# Mutating a minibinder against a sea urchin SCP domain

The target was an SCP domain-containing protein from the Euechinoidea, a group of sea urchins. Its binding site consisted mostly of loops, with contributions from helices and strands, and mixed nonpolar side chains with polar and charged ones.

Target sequence: MANLDDFQQAILDAHNKLRSERGVPALAWATDIATTASNWAQNISEKGFLQNSDNQVLGENILMTTEDLDGDHVVLKWLQEENNYDYDNQKWQKGTSRFTQMIWKASTEFGVAKVPLRNKDGFVIVANYRPRGNGNRPGEYQKNVPSRSDDTV

Starting minibinder, 88 residues: MLNEEDKKILKDGSETDKKILLSAIDDGSYGSHNYFVDSLDPDGFVGVSPAFKKVVEKIYDHFADFFGKGELTDEIQKKLIKEIKKAL

In silico complex, binder last:
Amino acid sequence: MANLDDFQQAILDAHNKLRSERGVPALAWATDIATTASNWAQNISEKGFLQNSDNQVLGENILMTTEDLDGDHVVLKWLQEENNYDYDNQKWQKGTSRFTQMIWKASTEFGVAKVPLRNKDGFVIVANYRPRGNGNRPGEYQKNVPSRSDDTV
Amino acid sequence: MLNEEDKKILKDGSETDKKILLSAIDDGSYGSHNYFVDSLDPDGFVGVSPAFKKVVEKIYDHFADFFGKGELTDEIQKKLIKEIKKAL
């Protein structure tokens, strides 16, 4: 039985609110993925620089920040990358990967950790997704990154 | 991709900054071309000196341009990585 802390619950709920708004099934919490995310976040905290993991089977979003962000604000930060995404030409696009992973339809499981940085003020957040999103074979973005159905102002 | 000033900045970079860039271009990070290009996103180079990060941004933009045009092949990727490693 998974026991999410307040941050973990908030970021999962914010993902699933966004996914529901886009017609995409909710992500399920996976404790083994959260453990993987925690181990990597701890590594980054100790090193003091951001580095993507070498995990080739999980999707990964990382944020290193001086702010103690709530989980919904982390999602809002990654959601800013939607501004770079051209829905009329759906494919991999520069500066969009954190957004597209969050709403990737085929990703079904999620885990996250937030760890204070060891040597300075701030936090690192590592979120992992299974199966990994952002594959760039023909048609994958069309299938996995749904267009918004209503006006966005 | 790199002019002489860029190469000097990379060469003179801190051990930490060089390790971060080497980690991003390591052979083990080559799942597919777009995952590799994403690993170079300068937004992920937190704590890197400003001058070094500007060179990383040039590297990222170059790979992203090749990839966005459908022109990034394994041969081109390997060639550009070799150029980066020579400059470090």

All structures and outcomes were computed rather than measured, each effect being judged by comparing predicted interfaces. Every round mutated the working design, the best variant so far, and only improvements were carried forward. Below, target residues are labelled as such, and all others belong to the binder.

## Round 1: V37F

V37, in helix 3, rested against target W92. The V37F variant was predicted to associate less readily than the starting design. No reliable binding geometry emerged, but phenylalanine may have been too bulky beside the indole ring.

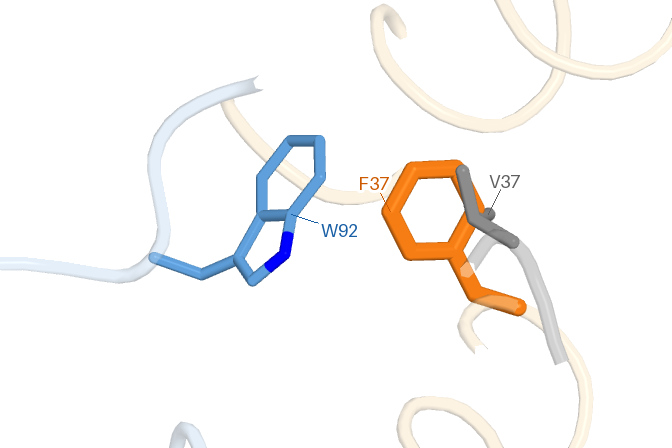
V37F beside target W92, with the old side chain gray, the new one orange and the target's residues blue. These views use one predicted model apiece and draw its polar contacts as dashes; a bond that most other predictions lack is treated as absent in the text.

## Round 2: Y60F/D61T

In helix 4, Y60 lay against target K94, and D61 formed a salt bridge with it. In predicted binding, Y60F/D61T was a large step backward. The complex was uncertain. Losing the charge pair plausibly mattered, although the tyrosine hydroxyl disappeared too.

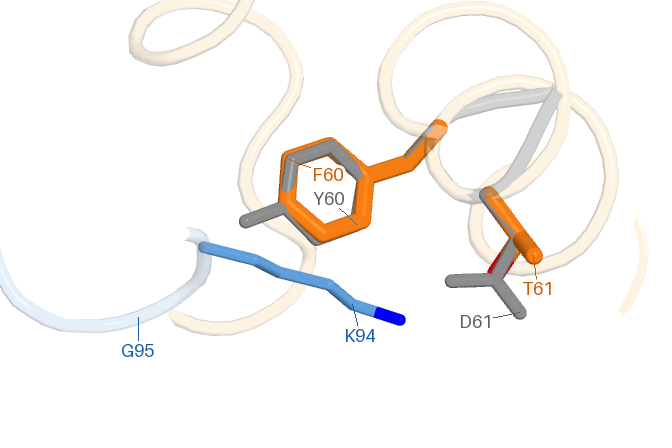
Y60F/D61T laid onto the earlier design's pose, near target K94 and G95.

## Round 3: I20M/N34R

I20, in helix 2, touched target F49. N34, in helix 3, met target W92 and N136 and hydrogen-bonded to the backbone of target N134. Carrying I20M/N34R, the binder was expected to be weaker. It could not be placed confidently, leaving the cause unresolved.

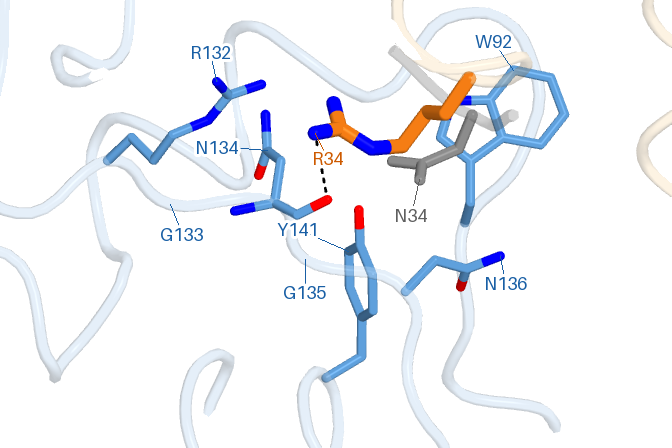
N34R among target W92, N134 and N136.

## Round 4: D27N/Y35Q/G68M

D27, in helix 2, had no consistent partner. Y35, in helix 3, lay against target R132 and N134 and hydrogen-bonded to the target backbone at G133 and G135. The backbone of G68, in helix 4, bonded to target K91.

The D27N/Y35Q/G68M variant was predicted to associate far more readily and became the working design. N27 hydrogen-bonded to the backbone of target N52 and M68 packed against target W92, while Q35 only grazed target Q56 and R132. The new contacts may have outweighed those lost, but no mutation could be credited alone.

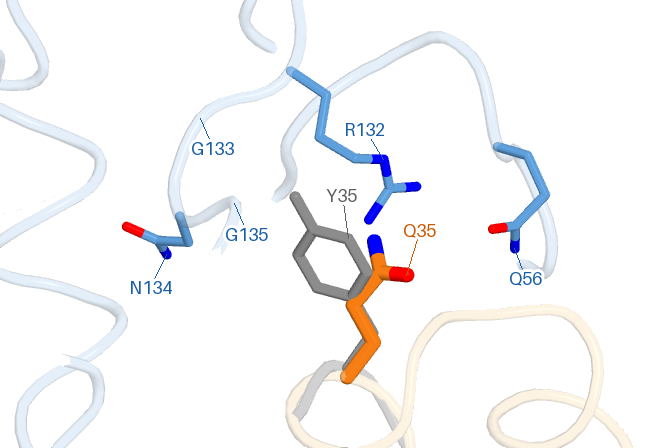
Y35Q near target Q56, R132 and N134.

## Round 5: I20D/S23L/A64Y

In helix 2, I20 touched target F49 and S23 hydrogen-bonded to target Q51. A64, in helix 4, sat against target W92 and K94. For modelled binding, I20D/S23L/A64Y was a major setback. With no dependable pose, a charge beside an aromatic ring, a lost hydrogen bond and crowding all remained possible causes.

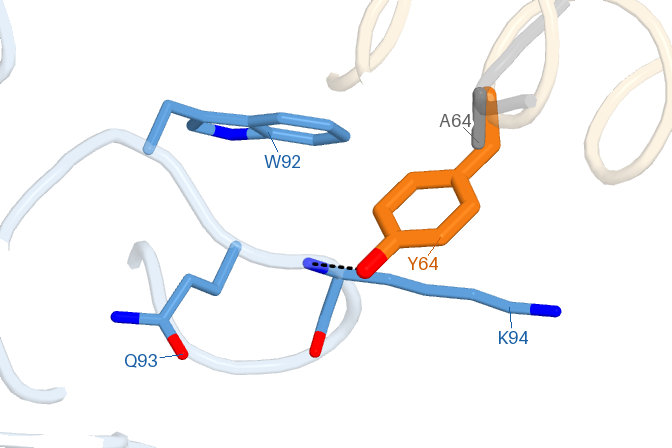
A64Y beside target W92 and K94.

## Round 6: Y30P/Q35L/I84V

Y30, in helix 2, contacted target D54 and Q56, Q35 brushed target Q56 and R132, and I84, in helix 5, had no regular partner. With Y30P/Q35L/I84V, the binder was predicted to be weaker. P30 touched only target Q56, L35 met target R132, and V84 remained unengaged. N27 lost its hydrogen bond, perhaps because proline disturbed their shared helix.

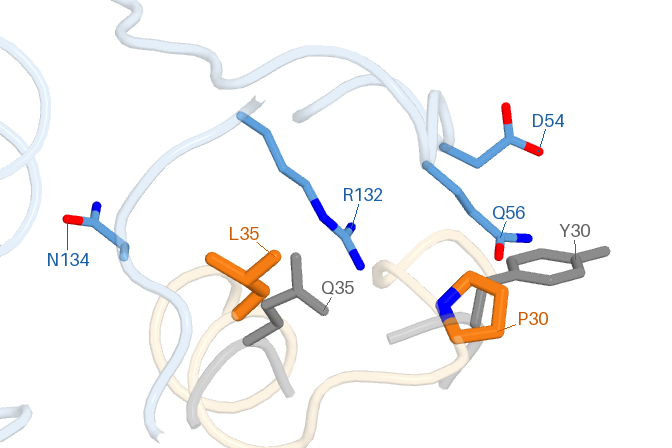
Y30P/Q35L near target D54, Q56 and R132.

## Round 7: D41G/V46F/F67D

Loop residue D41 formed a salt bridge with target R98, close to the like-charged target E81. V46, also in a loop, touched target M64, and F67, in helix 4, touched target W92. The D41G/V46F/F67D variant was computed to associate far less readily. The binder shifted and G41 made no lasting contact, although F46 and D67 kept the old partners. The missing salt bridge and a carboxylate against tryptophan were both plausible costs.

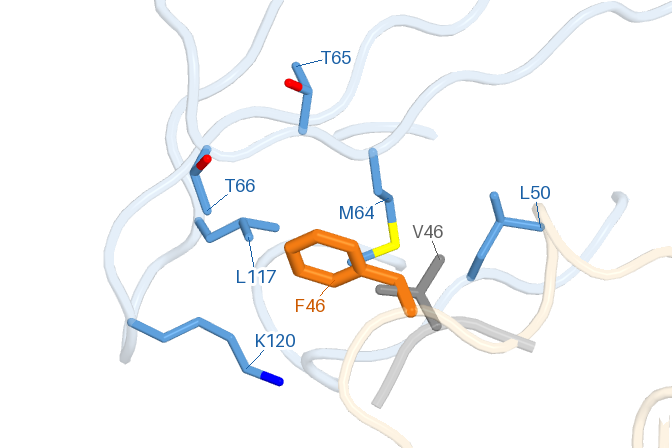
V46F near target L50 and M64.

## Round 8: D41A

Here D41, paired with target R98 near target E81, was mutated alone. In terms of predicted binding, D41A was a step backward. Alanine found no steady partner, suggesting that the aspartate's attraction to arginine had outweighed its repulsion from glutamate.

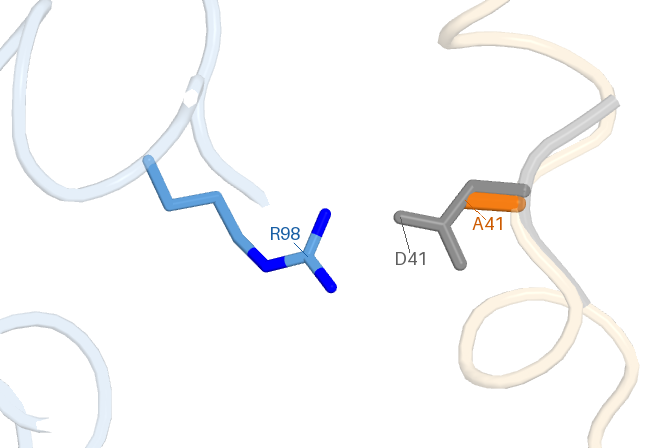
D41A beside target R98.

## Round 9: N34I

N34 lay against target W92 and hydrogen-bonded to the backbone of target N134. Carrying N34I, the binder was expected to hold more weakly. Isoleucine packed against target W92 and N136, but this apparently did not replace the amide's hydrogen bond.

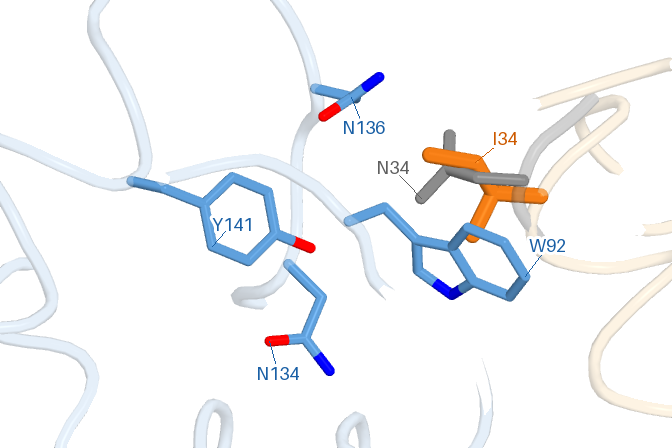
N34I among target W92, N134 and N136.

## Round 10: N27G/V37F

N27 bonded to the backbone of target N52, and V37 touched target W92. The N27G/V37F variant was predicted to associate much less readily. G27 merely skimmed target D54, while F37 stayed on target W92. Despite gains elsewhere, D38 lost its packing and hydrogen bond with target W92, and Y60 its bond to the backbone of target G95. Phenylalanine may have displaced these neighbours, compounding the loss of asparagine.

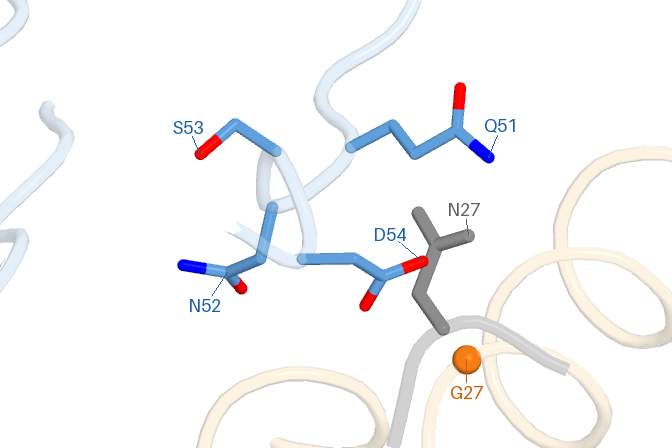
N27G near target N52 and D54.

## Round 11: I20Y/G31Q/A64E

I20 met target F49, loop residue G31 scarcely reached target Q56, and A64 adjoined target W92 and K94. In computed binding, I20Y/G31Q/A64E was a large loss. No trustworthy pose was available to explain it, though all three side chains grew and could have crowded the interface.

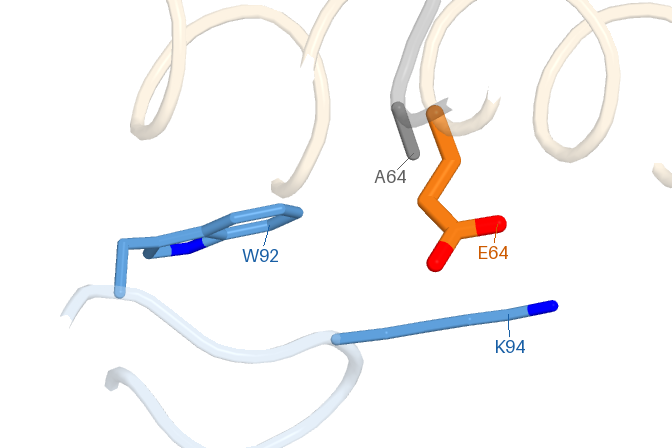
A64E beside target W92 and K94.

## Round 12: Y30K

The ring of Y30 rested on target D54 and Q56. Carrying Y30K, the binder was predicted to be stronger, and it became the working design. K30 still packed against target D54 and added a salt bridge to it, while Q35 gained a hydrogen bond to target Q56. A positive charge probably suited this acidic spot better than a ring.

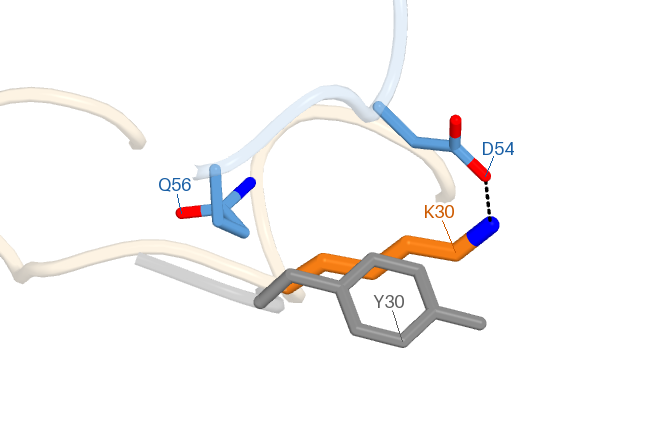
Y30K beside target D54 and Q56.

## Round 13: T16S/G44L

T16, in helix 2, had no stable contact in the working design, and loop residue G44 lightly touched target L50 and R98. The T16S/G44L variant was predicted to associate more readily and was carried forward. S16 remained unengaged, L44 packed against target L50 and I62, and S23 now bonded to target Q51 through its backbone. Added hydrophobic packing was the likeliest reason, although G44L was not tested alone.

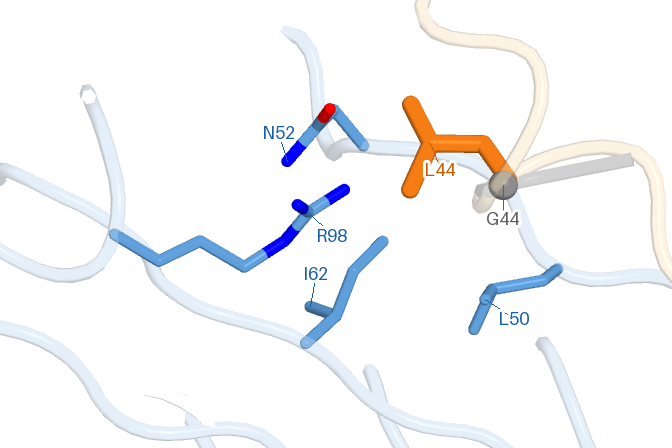
G44L near target L50, I62 and R98.

## Round 14: N27Y/Y60Q

N27 and Y60 hydrogen-bonded to the target backbone at N52 and G95, respectively, and Y60 also lay along target K94. For predicted binding, N27Y/Y60Q was a setback. Y27 rested on target N52 and S53, and Q60 on target K94, but both hydrogen bonds vanished and L44 left target L50. The new contacts seemingly could not offset these losses.

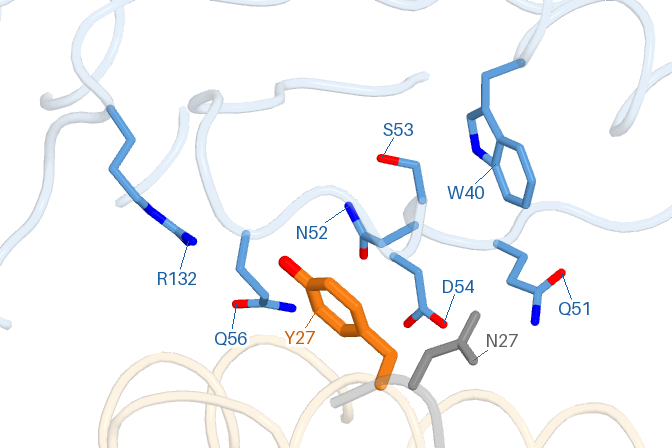
N27Y near target N52 and S53.

## Round 15: N27R/D41N/Q77M

N27 bonded to the backbone of target N52, D41 paired with target R98, and Q77, in helix 5, lacked a steady partner. With N27R/D41N/Q77M, expected binding was about the same, so the working design stood. R27 touched target W40, hydrogen-bonded to target Q51 and formed a salt bridge with target D54. N41 only grazed target E81 and R98, and M77 stayed unengaged. A gain at position 27 may have cancelled a loss at 41.

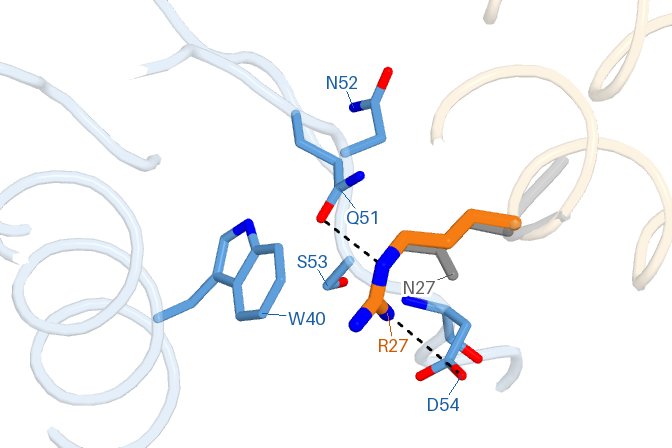
N27R among target W40, Q51 and D54.

## The final design

The best design was that of round 13. It carried T16S/D27N/Y30K/Y35Q/G44L/G68M and was predicted to bind far better than the start, with a confidently modelled interface.

Final sequence: MLNEEDKKILKDGSESDKKILLSAIDNGSKGSHNQFVDSLDPDLFVGVSPAFKKVVEKIYDHFADFFMKGELTDEIQKKLIKEIKKAL

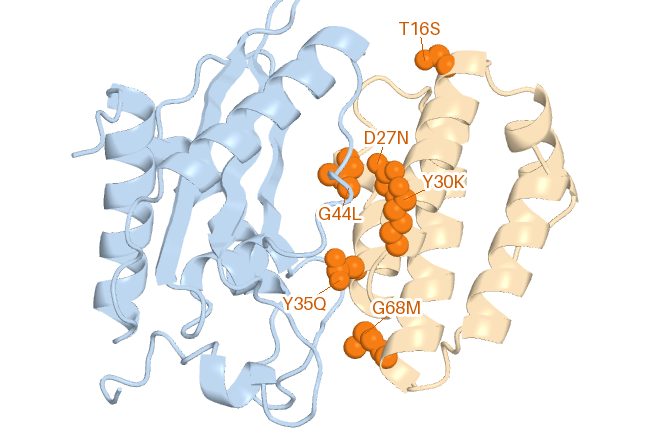
The final complex, with the target pale blue, the binder pale orange and side chains that differ from the start as orange spheres.

## What the target wants from a binder

The predictions favored surrounding target W92 with compact V37 and A64, larger nonpolar F67 and M68, and hydrogen-bonding N34 and D38. Further hydrophobic contacts placed I20 on target F49, L44 on target L50 and I62, and V46 on target M64.

They also favored complementary charges: K30 opposite target D54, D41 and D43 opposite target R98, and D61 opposite target K94. N27, N34 and Y60 supplied hydrogen bonds to the target's loop backbones.

Single mutations argued against an aromatic ring at position 37, a nonpolar replacement at 34 and trimming away the acid at 41. Bulk at 64 and replacements at 20 or 60 also appeared unfavorable, but were tested only alongside other mutations.